# A nanobody against a MerR-like DNA-binding protein

The surface this nanobody covers, on a MerR-like DNA-binding protein from Burkholderiales, runs from an arginine-rich helix, through a loop with three consecutive prolines, to short strands and a basic turn.

Target sequence: MTTQHNTVNQDTPDRVLYRNDLSEELRVGSECIRRWMRAGKLPPPDVYVSRKTIGWRLSTLRAAGINLV

Starting nanobody: QVQLVESGGGLVQAGGSLTLSCVASGRTFSIYNMGWFRQAPGKEREFVAAILSRNGRTNYADSVKGRFTISRDDAKNTVYLQMNSLKPEETAVYYCAAYRLDDDDDDGGFEIYWGQGTQVTVSS

Modelled complex:
């Protein structure tokens, strides 16, 4: 199990967005995030805290064309 | 539960091509989505490509679209990454990942497994 915690803020785009964070940022419901994961519209969640707590590095989302600030 | 072994890395000149392979050990390869990430020295791990088990849909990092192709062969428990028109900045250790979201029951959840990585060096 790999858990990463990013505390560096400037010139480091790698904050972590968990599923709820992504839902809020994209203004969609959690079921929409789940559907997008199952449909392959999101890159792999590369941050793993537990089976129920997963997320993406911001850089992973940006690499896949999902541009968040 | 799932063991992943990457191979095919090596030294290649800029503009060249290389094919990476990742072989999975396990009886459930066909239910896992597969992906490739890479990590250059001193940098964070970076998404490269993913392919779904269910429908074969692919997702690529913008930086590799049109040059890299991910594919899978379920009969061989293998995922591939064909890399064309390689650039020096693509020098990195490339990692294979197998993942799935199993939320069909109350105890389901997310699984992800990582390989050891294979080194790709692109010389200018």
């Amino acid at each position: 199990m790999t858990t990463q915690h990013n505390t560096v803020n400037q010139d480091t785009p790698d904050r972590v967005l968990y599923r709820n964070d992504l839902s809020e940022e994209l203004r969609v419901g959690s079921e929409c995030i789940r559907r997008w994961m199952r449909a392959g519209k999101l890159p792999p969640p590369d941050v793993y805290v537990s089976r129920k707590t997963i997320g993406w590095r911001l850089s992973t989302l940006r690499a896949a064309g999902i541009n968040l600030v | 539960q799932v063991q992943l072994v990457e191979s095919g890395g090596g030294l290649v000149q800029a503009g060249g091509s290389l094919t990476l392979s990742c072989v999975a050990s396990g009886r459930t390869f066909s239910i896992y989505n597969m992906g490739w990430f890479r990590q250059a020295p001193g940098k964070e791990r970076e998404f490269v490509a993913a392919i779904l088990s269910r429908n074969g849909r692919t997702n690529y990092a913008d930086s590799v679209k049109g040059r890299f192709t991910i594919s899978r062969d379920d009969a061989k428990n293998t995922v591939y990454l064909q890399m064309n028109s390689l650039k020096p900045e693509e020098t990195a250790v490339y990692y294979c990942a197998a993942y799935r979201l199993d939320d069909d029951d109350d105890d389901g959840g997310f699984e992800i497994y990582w390989g050891q990585g294979t080194q790709v060096t692109v010389s200018s």

Numbering is sequential along each chain, with no antibody scheme. At the outset, the binder's framework and CDR2 lie along the target's Ala39 to Asp46, while CDR3 stretches from the target's Arg34 and Arg38 across to Arg51 and Lys52. Every substitution is in the binder, and each variant is built on and compared with the current lead. The structures and binding effects, however plausible, are predictions and have not been measured.

## 1. Positions 99 and 110

Introduced together into CDR3, Tyr99 to Phe and Phe110 to Asp are a large setback for predicted binding. Phe99 still covers the target's prolines. Asp110 gains a salt bridge to the target's Arg19 but gives up the ring's contacts with Pro45 and Tyr48 and the backbone hydrogen bond to Arg51. The pose shifts, and the charge pair seems poor compensation for the lost nonpolar packing.

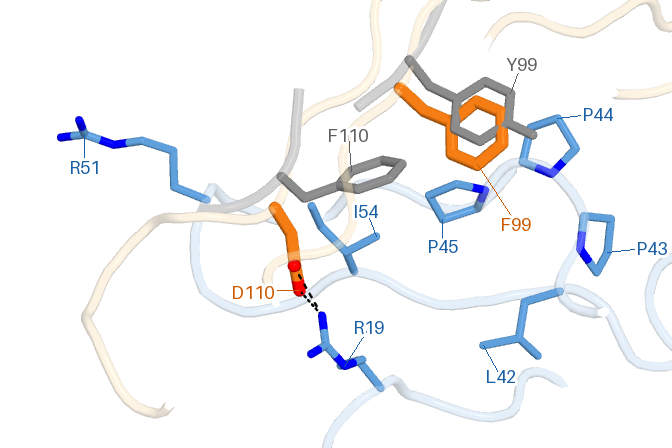
Phe110 to Asp and Tyr99 to Phe near the target's Arg19, Pro43 to Pro45 and Ile54, with old side chains gray, new ones orange and target residues blue. Each close-up shows one of several predicted models, with close polar atoms joined by dashes; the text follows the consensus of the predictions, so the two can differ.

## 2. Positions 99 and 108

Should Tyr99 to Val and Gly108 to Glu be made, predicted recognition of the target deteriorates sharply. In the lead, Tyr99 rests on the target's Pro44 and Pro45, and the Gly108 backbone hydrogen-bonds to Lys52. The variant cannot be placed reliably, so any explanation, such as lost aromatic area or lost glycine flexibility, is conjecture.

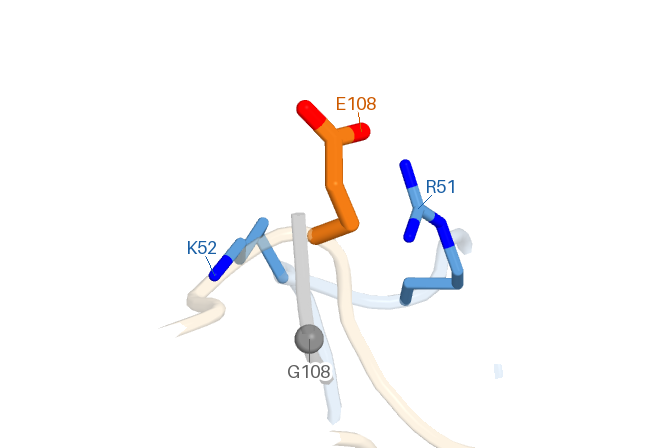
Gly108 to Glu, laid onto the earlier design's pose, beside the target's Arg51 and Lys52.

## 3. Positions 101 and 107

Carrying Leu101 to Phe and Asp107 to Gly, the binder is expected to attach less firmly. The new ring extends leucine's contact with the target's Met37 to Arg34 and Arg38. Gly107, however, loses the backbone hydrogen bond to Arg51, and the binder's framework Arg45 loses its bond to the target's Asp46. The extra packing apparently does not cover those losses.

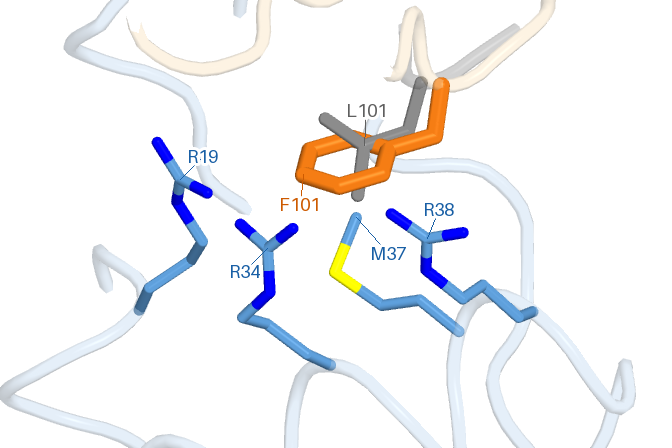
Leu101 to Phe among the target's Arg19, Arg34, Met37 and Arg38.

## 4. Positions 57 and 110

Against the target, the variant with Arg57 to Tyr and Phe110 to Asp performs far worse than the current lead in the predictions. In CDR2, residue 57 moves from the target's Gly40 to Ala39. Asp110 again pairs with Arg19, this time keeping the backbone bond to Arg51, yet still abandons Pro45 and Tyr48. The missing ring is the suspect shared with variant 1.

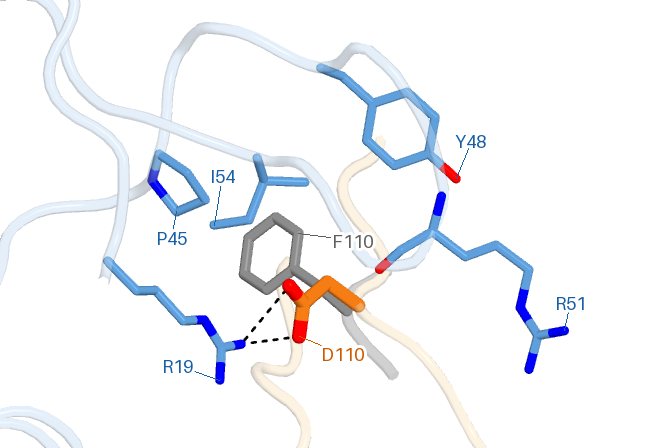
Phe110 to Asp with the target's Arg19, Pro45, Tyr48, Arg51 and Ile54.

## 5. Positions 52 and 54

Given Leu52 to Val and Arg54 to Glu in CDR2, the model expects improved binding. Valine keeps leucine's contacts with the target's Ala39 and Gly40. Glu54 only grazes Arg38, whose backbone the arginine had hydrogen-bonded, but removing a positive charge beside this basic helix may help. In CDR3, Leu101 now reaches the target's Arg34, and Phe110 reaches Met37. Both substitutions are carried forward, their contributions unseparated.

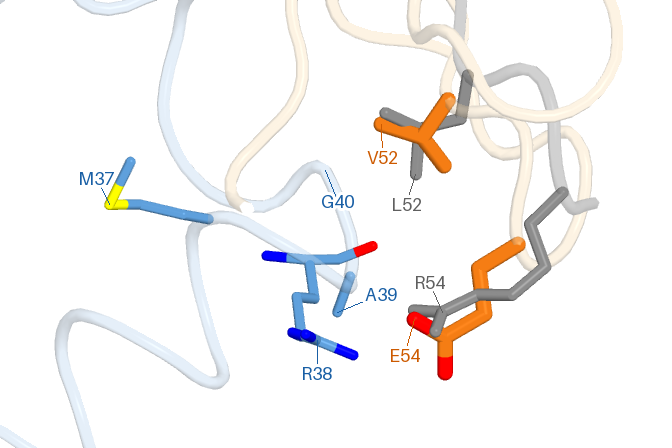
Leu52 to Val and Arg54 to Glu beside the target's Met37 to Gly40.

## 6. Positions 99 and 101

Introduced into the current lead, Tyr99 to Ile and Leu101 to Phe are a major setback for modelled binding. Ile99 holds the target's Pro44 but loses Pro45, and Phe101 keeps Met37 but loses Arg34. The binder's Phe110 also leaves Met37. Aromatic faces stack well against proline, which a branched side chain may be unable to match.

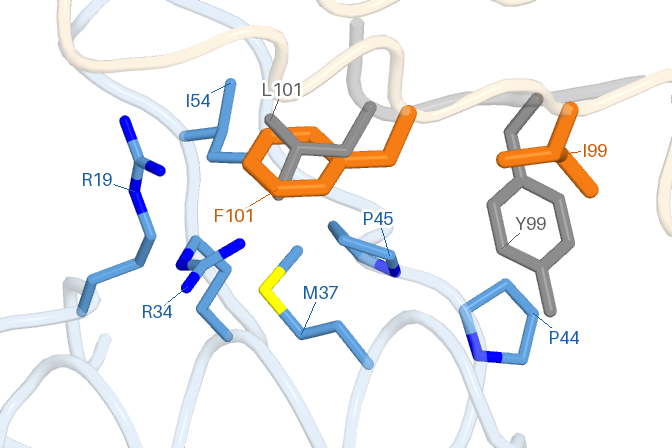
Leu101 to Phe and Tyr99 to Ile near the target's Arg34, Met37, Pro44 and Pro45.

## 7. Positions 101 and 110

Should Leu101 to Val and Phe110 to Asp be made, recognition is predicted to deteriorate. Val101 keeps the target's Arg34 and Met37 and adds Arg38. Asp110 makes its familiar salt bridge to Arg19 while losing Met37, Pro45 and Tyr48, which makes it the likelier cause.

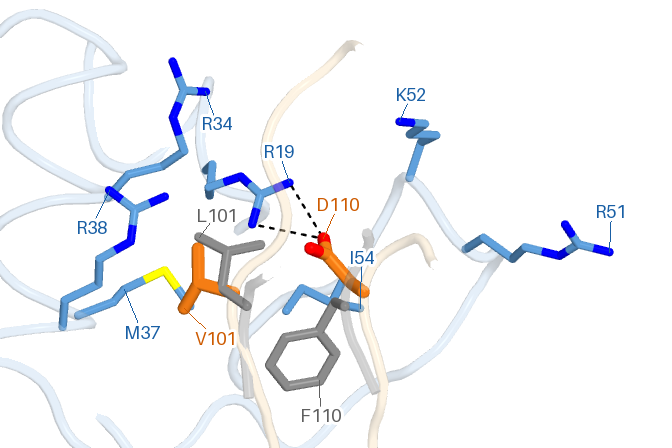
Phe110 to Asp and Leu101 to Val near the target's Arg19, Arg34, Met37 and Ile54.

## 8. Positions 50, 101 and 109

Carrying Ala50 to Tyr, Leu101 to Trp and Gly109 to Asp, the binder is expected to attach much less firmly. Tyr50 spreads beyond the target's Pro44 and bonds to the Gly40 backbone, Trp101 adds Arg19 and Arg38, and Asp109 forms a salt bridge with Lys52. The binder's Asn59 loses its own bond to Gly40, and its Arg45 loses a backbone bond to the target's Arg57. Crowding is possible, but these mostly richer contacts do not explain the drop.

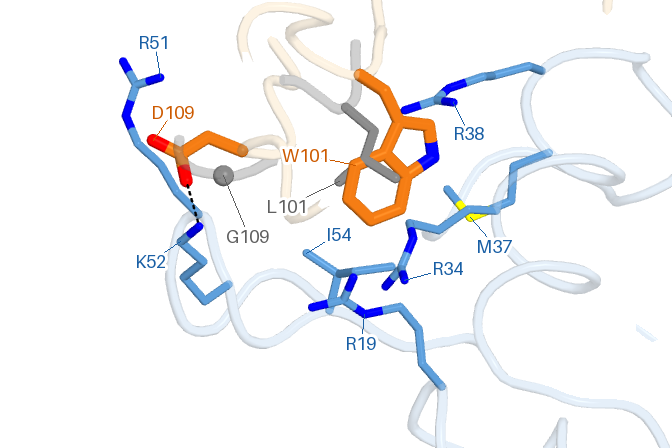
Leu101 to Trp and Gly109 to Asp near the target's Arg34, Arg38, Arg51 and Lys52.

## 9. Positions 31 and 110

Against the target, the variant with Ile31 to Thr and Phe110 to Tyr is predicted to outperform the current lead. Residue 31, in CDR1, makes no stable contact in either form. Tyr110 keeps the ring against the target's Pro45, Tyr48 and Ile54 and adds a hydrogen bond to the Pro45 backbone. That bond is the natural explanation, although an indirect effect of Thr31 remains possible. Both are carried forward.

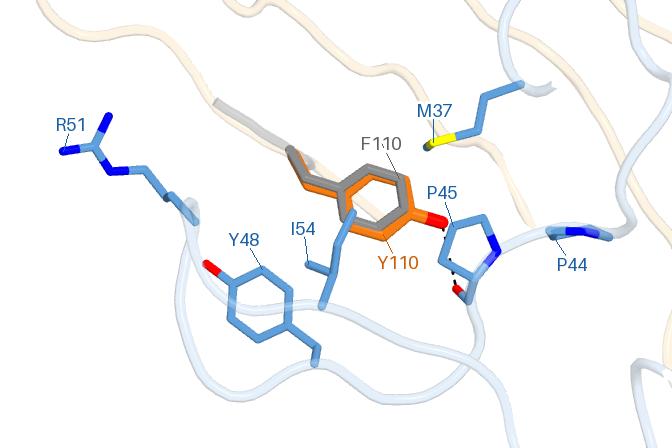
Phe110 to Tyr among the target's Met37, Pro45, Tyr48, Arg51 and Ile54.

## 10. Positions 57, 102 and 109

Given Arg57 to Ser, Asp102 to Ile and Gly109 to Pro, the model expects improved binding. Serine, which just brushes the target's Ala39, removes a positive charge next to Lys41. Ile102 makes glancing contact with Arg51, where aspartate had no stable partner. Pro109 lies against Arg51 and Lys52 and may stiffen CDR3. The binder's Asp103 loses its salt bridge to the target's Arg34, while the backbones of Asp103 and Asp104 bond to Arg38 and Arg34, respectively. All three substitutions are carried forward as a set.

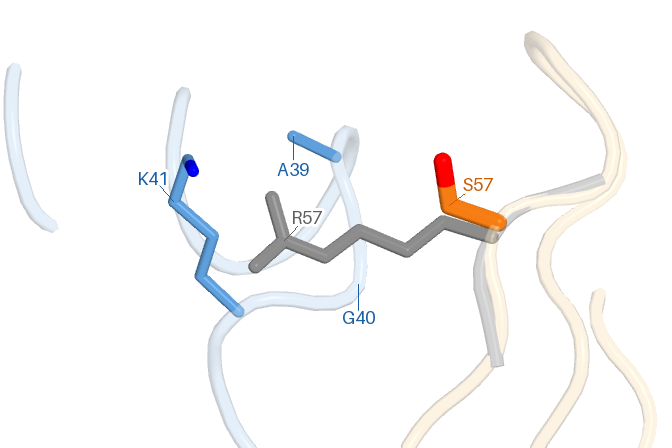
Arg57 to Ser beside the target's Ala39, Gly40 and Lys41.

## 11. Positions 57, 107 and 108

Introduced together, Ser57 to Tyr, Asp107 to Leu and Gly108 to Gln are a severe setback for predicted binding. Tyr57 reaches the target's Gly40 and Lys41, and Leu107 trades a backbone bond to Arg19 for contact with Lys52. Gln108 keeps its own bond to Arg19 and engages Arg34 and Arg38. The binder's Asp103 and Asp104 lose their bonds to those two arginines, suggesting that glutamine displaces better partners.

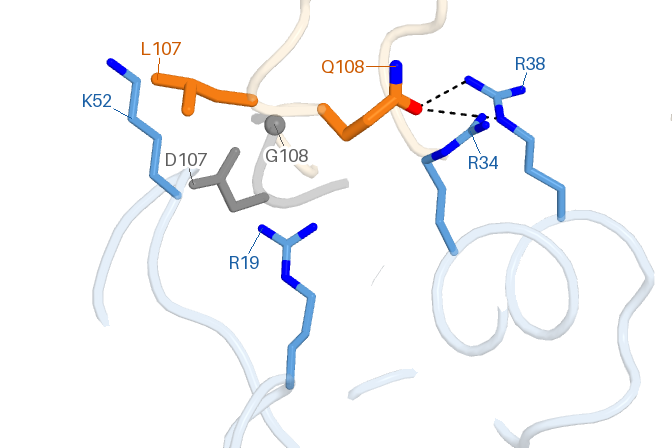
Gly108 to Gln and Asp107 to Leu near the target's Arg19, Arg34, Arg38 and Lys52.

## 12. Positions 57, 99 and 107

Should Ser57 to Thr, Tyr99 to Arg and Asp107 to Pro be made, modelled recognition deteriorates greatly. No trustworthy pose emerges, so the new contacts are unknown. Arginine replaces the ring that covers the target's Pro44 and Pro45, and proline lacks a backbone NH and restricts the loop where Asp107 bonded to Arg19. Either could be disruptive.

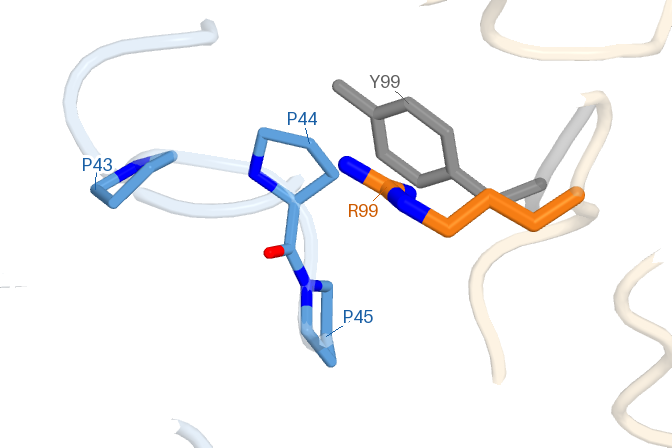
Tyr99 to Arg with the target's Pro43, Pro44 and Pro45.

## 13. Positions 59 and 101

Carrying Asn59 to Leu and Leu101 to Thr, the binder is expected to attach with about equal firmness. In CDR2, Leu59 exchanges a hydrogen bond to the target's Gly40 backbone for nonpolar contact with Leu42, Pro43 and Ala64. Thr101 leaves Arg38 and scarcely reaches Met37, while the binder's Glu54 gains a salt bridge to the target's Arg38. Gains and losses may cancel, and the lead is unchanged.

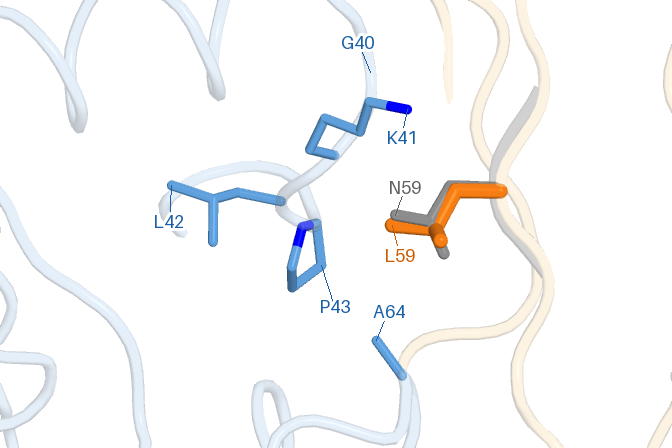
Asn59 to Leu beside the target's Gly40 to Pro43 and Ala64.

## 14. Positions 102, 107 and 110

Against the target, the variant with Ile102 to Val, Asp107 to Glu and Tyr110 to Glu is predicted to fall far behind the current lead. Val102 gains a backbone bond to the target's Arg34, and Glu107 loses the one to Arg19. Glu110 behaves like aspartate, pairing with Arg19 while surrendering Met37, Pro45 and Tyr48. The binder's Asp103 and Asp104 also lose their bonds to the helix. A longer acid seems no better a replacement for the ring.

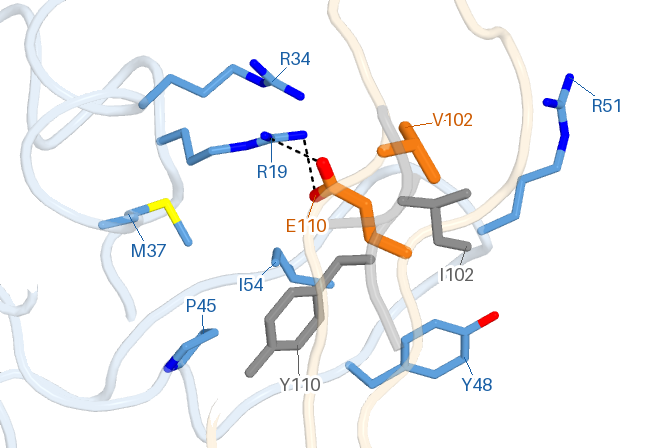
Tyr110 to Glu and Ile102 to Val near the target's Arg19, Arg34, Pro45 and Tyr48.

## 15. Positions 106 and 109

Given Asp106 to Glu and Pro109 to Lys, the model expects diminished binding. In the lead, Asp106 hydrogen-bonds to the target's Ser30 and the Glu31 backbone and forms a salt bridge with Arg34. Glu106 has only a backbone bond to Arg34, so the shorter acid appears to fit better. Lys109 keeps proline's contacts but brings positive charge to the target's Arg51 and Lys52.

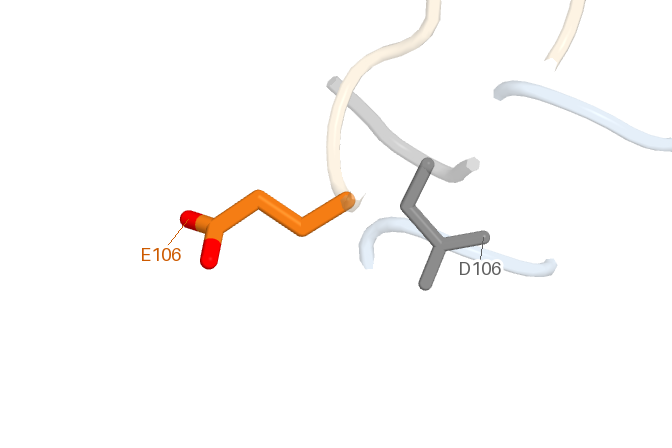
Asp106 to Glu, with the old binder laid onto the new pose and no target residue close enough to draw.

## 16. Positions 54, 101 and 108

Introduced into this binder, Glu54 to Trp, Leu101 to Met and Gly108 to Tyr are a large setback for computed binding. Trp54 engages the target's Arg38, but the binder's neighboring Val52 comes away from Ala39 and Gly40. Met101 retains only Met37, and Tyr108 swaps the backbone bond to Arg19 for contact with Arg34. The bulky rings may be unseating both loops.

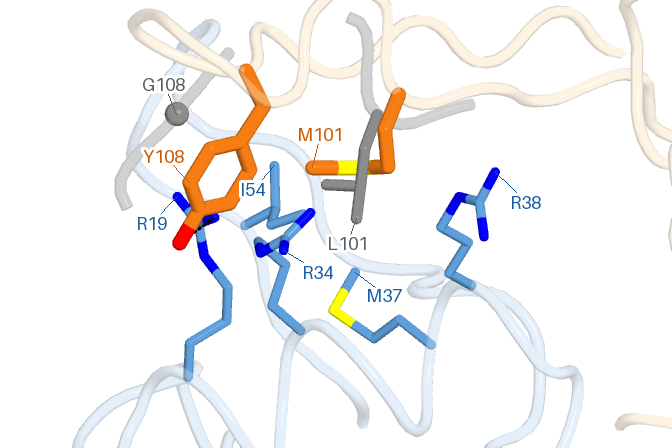
Leu101 to Met and Gly108 to Tyr near the target's Arg19, Arg34, Met37 and Arg38.

## 17. Positions 99 and 109

Should Tyr99 to Phe and Pro109 to Glu be made, predicted recognition deteriorates steeply. Phe99 keeps the target's Pro44 but loses Pro45. Glu109 still meets Arg51 and Lys52 and adds a salt bridge to Arg51, while the binder's Asp106 loses its bond to the target's Glu31 backbone. Losing the hydroxyl or proline's rigidity may matter, but the contact changes are modest for so large a fall.

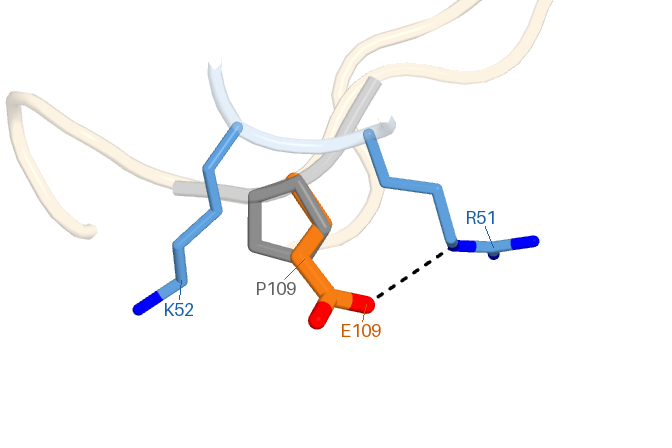
Pro109 to Glu beside the target's Arg51 and Lys52.

## 18. Positions 52 and 110

Carrying Val52 to Leu and Tyr110 to Phe, both returns to starting residues, the binder is expected to attach far less firmly. Leu52 touches the target's Ala39 and Gly40 as valine does. Phe110 preserves the ring's packing but loses the hydrogen bond to the Pro45 backbone. With variant 9, this points to the hydroxyl, though leucine may share the cost.

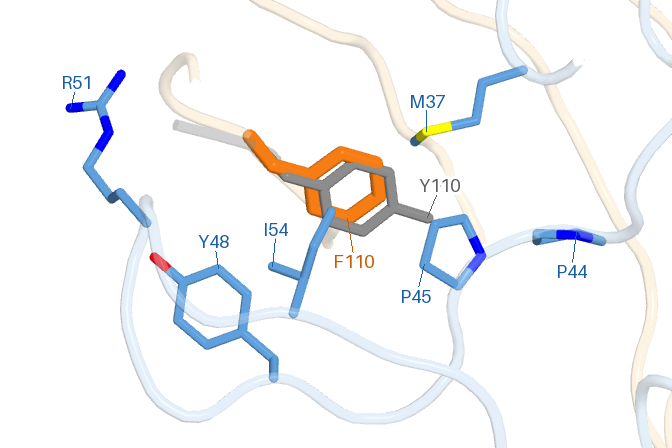
Tyr110 to Phe among the target's Met37, Pro45, Tyr48, Arg51 and Ile54.

## The final design and what the target asks for

The best design is variant 10, which differs from the start by Thr31, Val52, Glu54, Ser57, Ile102, Pro109 and Tyr110. Its predicted binding is far better than the starting nanobody's, and its interface is modelled with confidence.

Final sequence: QVQLVESGGGLVQAGGSLTLSCVASGRTFSTYNMGWFRQAPGKEREFVAAIVSENGSTNYADSVKGRFTISRDDAKNTVYLQMNSLKPEETAVYYCAAYRLIDDDDDGPYEIYWGQGTQVTVSS

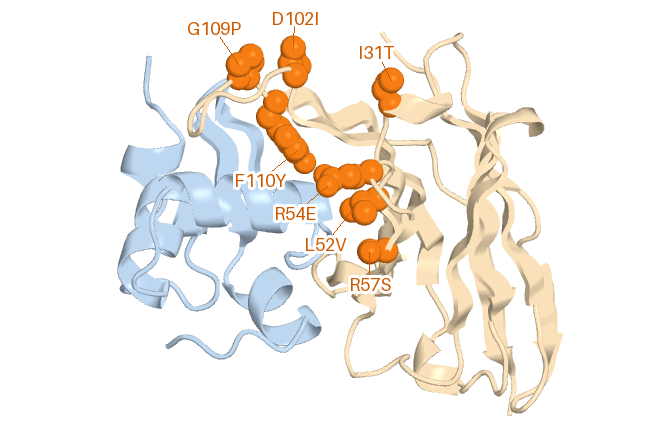
The whole final complex, with the target pale blue, the binder pale orange and side chains that differ from the start as orange spheres.

Because substitutions always came in groups, preferences at single positions are inferences. The predictions favor aromatic cover for the target's prolines, supplied by the binder's Phe37, Phe47, Tyr99 and Tyr110. Tyrosine suits position 110, where it fills the patch formed by the target's Met37, Pro45, Tyr48 and Ile54 and bonds to the backbone. Every variant replacing Tyr99 fares far worse.

Along the target's basic helix, the predictions favor the binder's Asp104 and Asp106 as partners for Arg38 and Arg34, with Leu101 against Met37. They also favor keeping Asp107 and Gly108, whose backbones hold the target's Arg19, and Pro109 against its Arg51 and Lys52. In CDR2, the preferred combination is compact Val52 with no positive charge at 54 or 57.

What the predictions disfavor is an acid at binder position 110, a large side chain at 108, and added bulk at 50, 54 or 101. On this surface, a new salt bridge or broader contact seems a poor trade when it costs proline packing or existing backbone hydrogen bonds.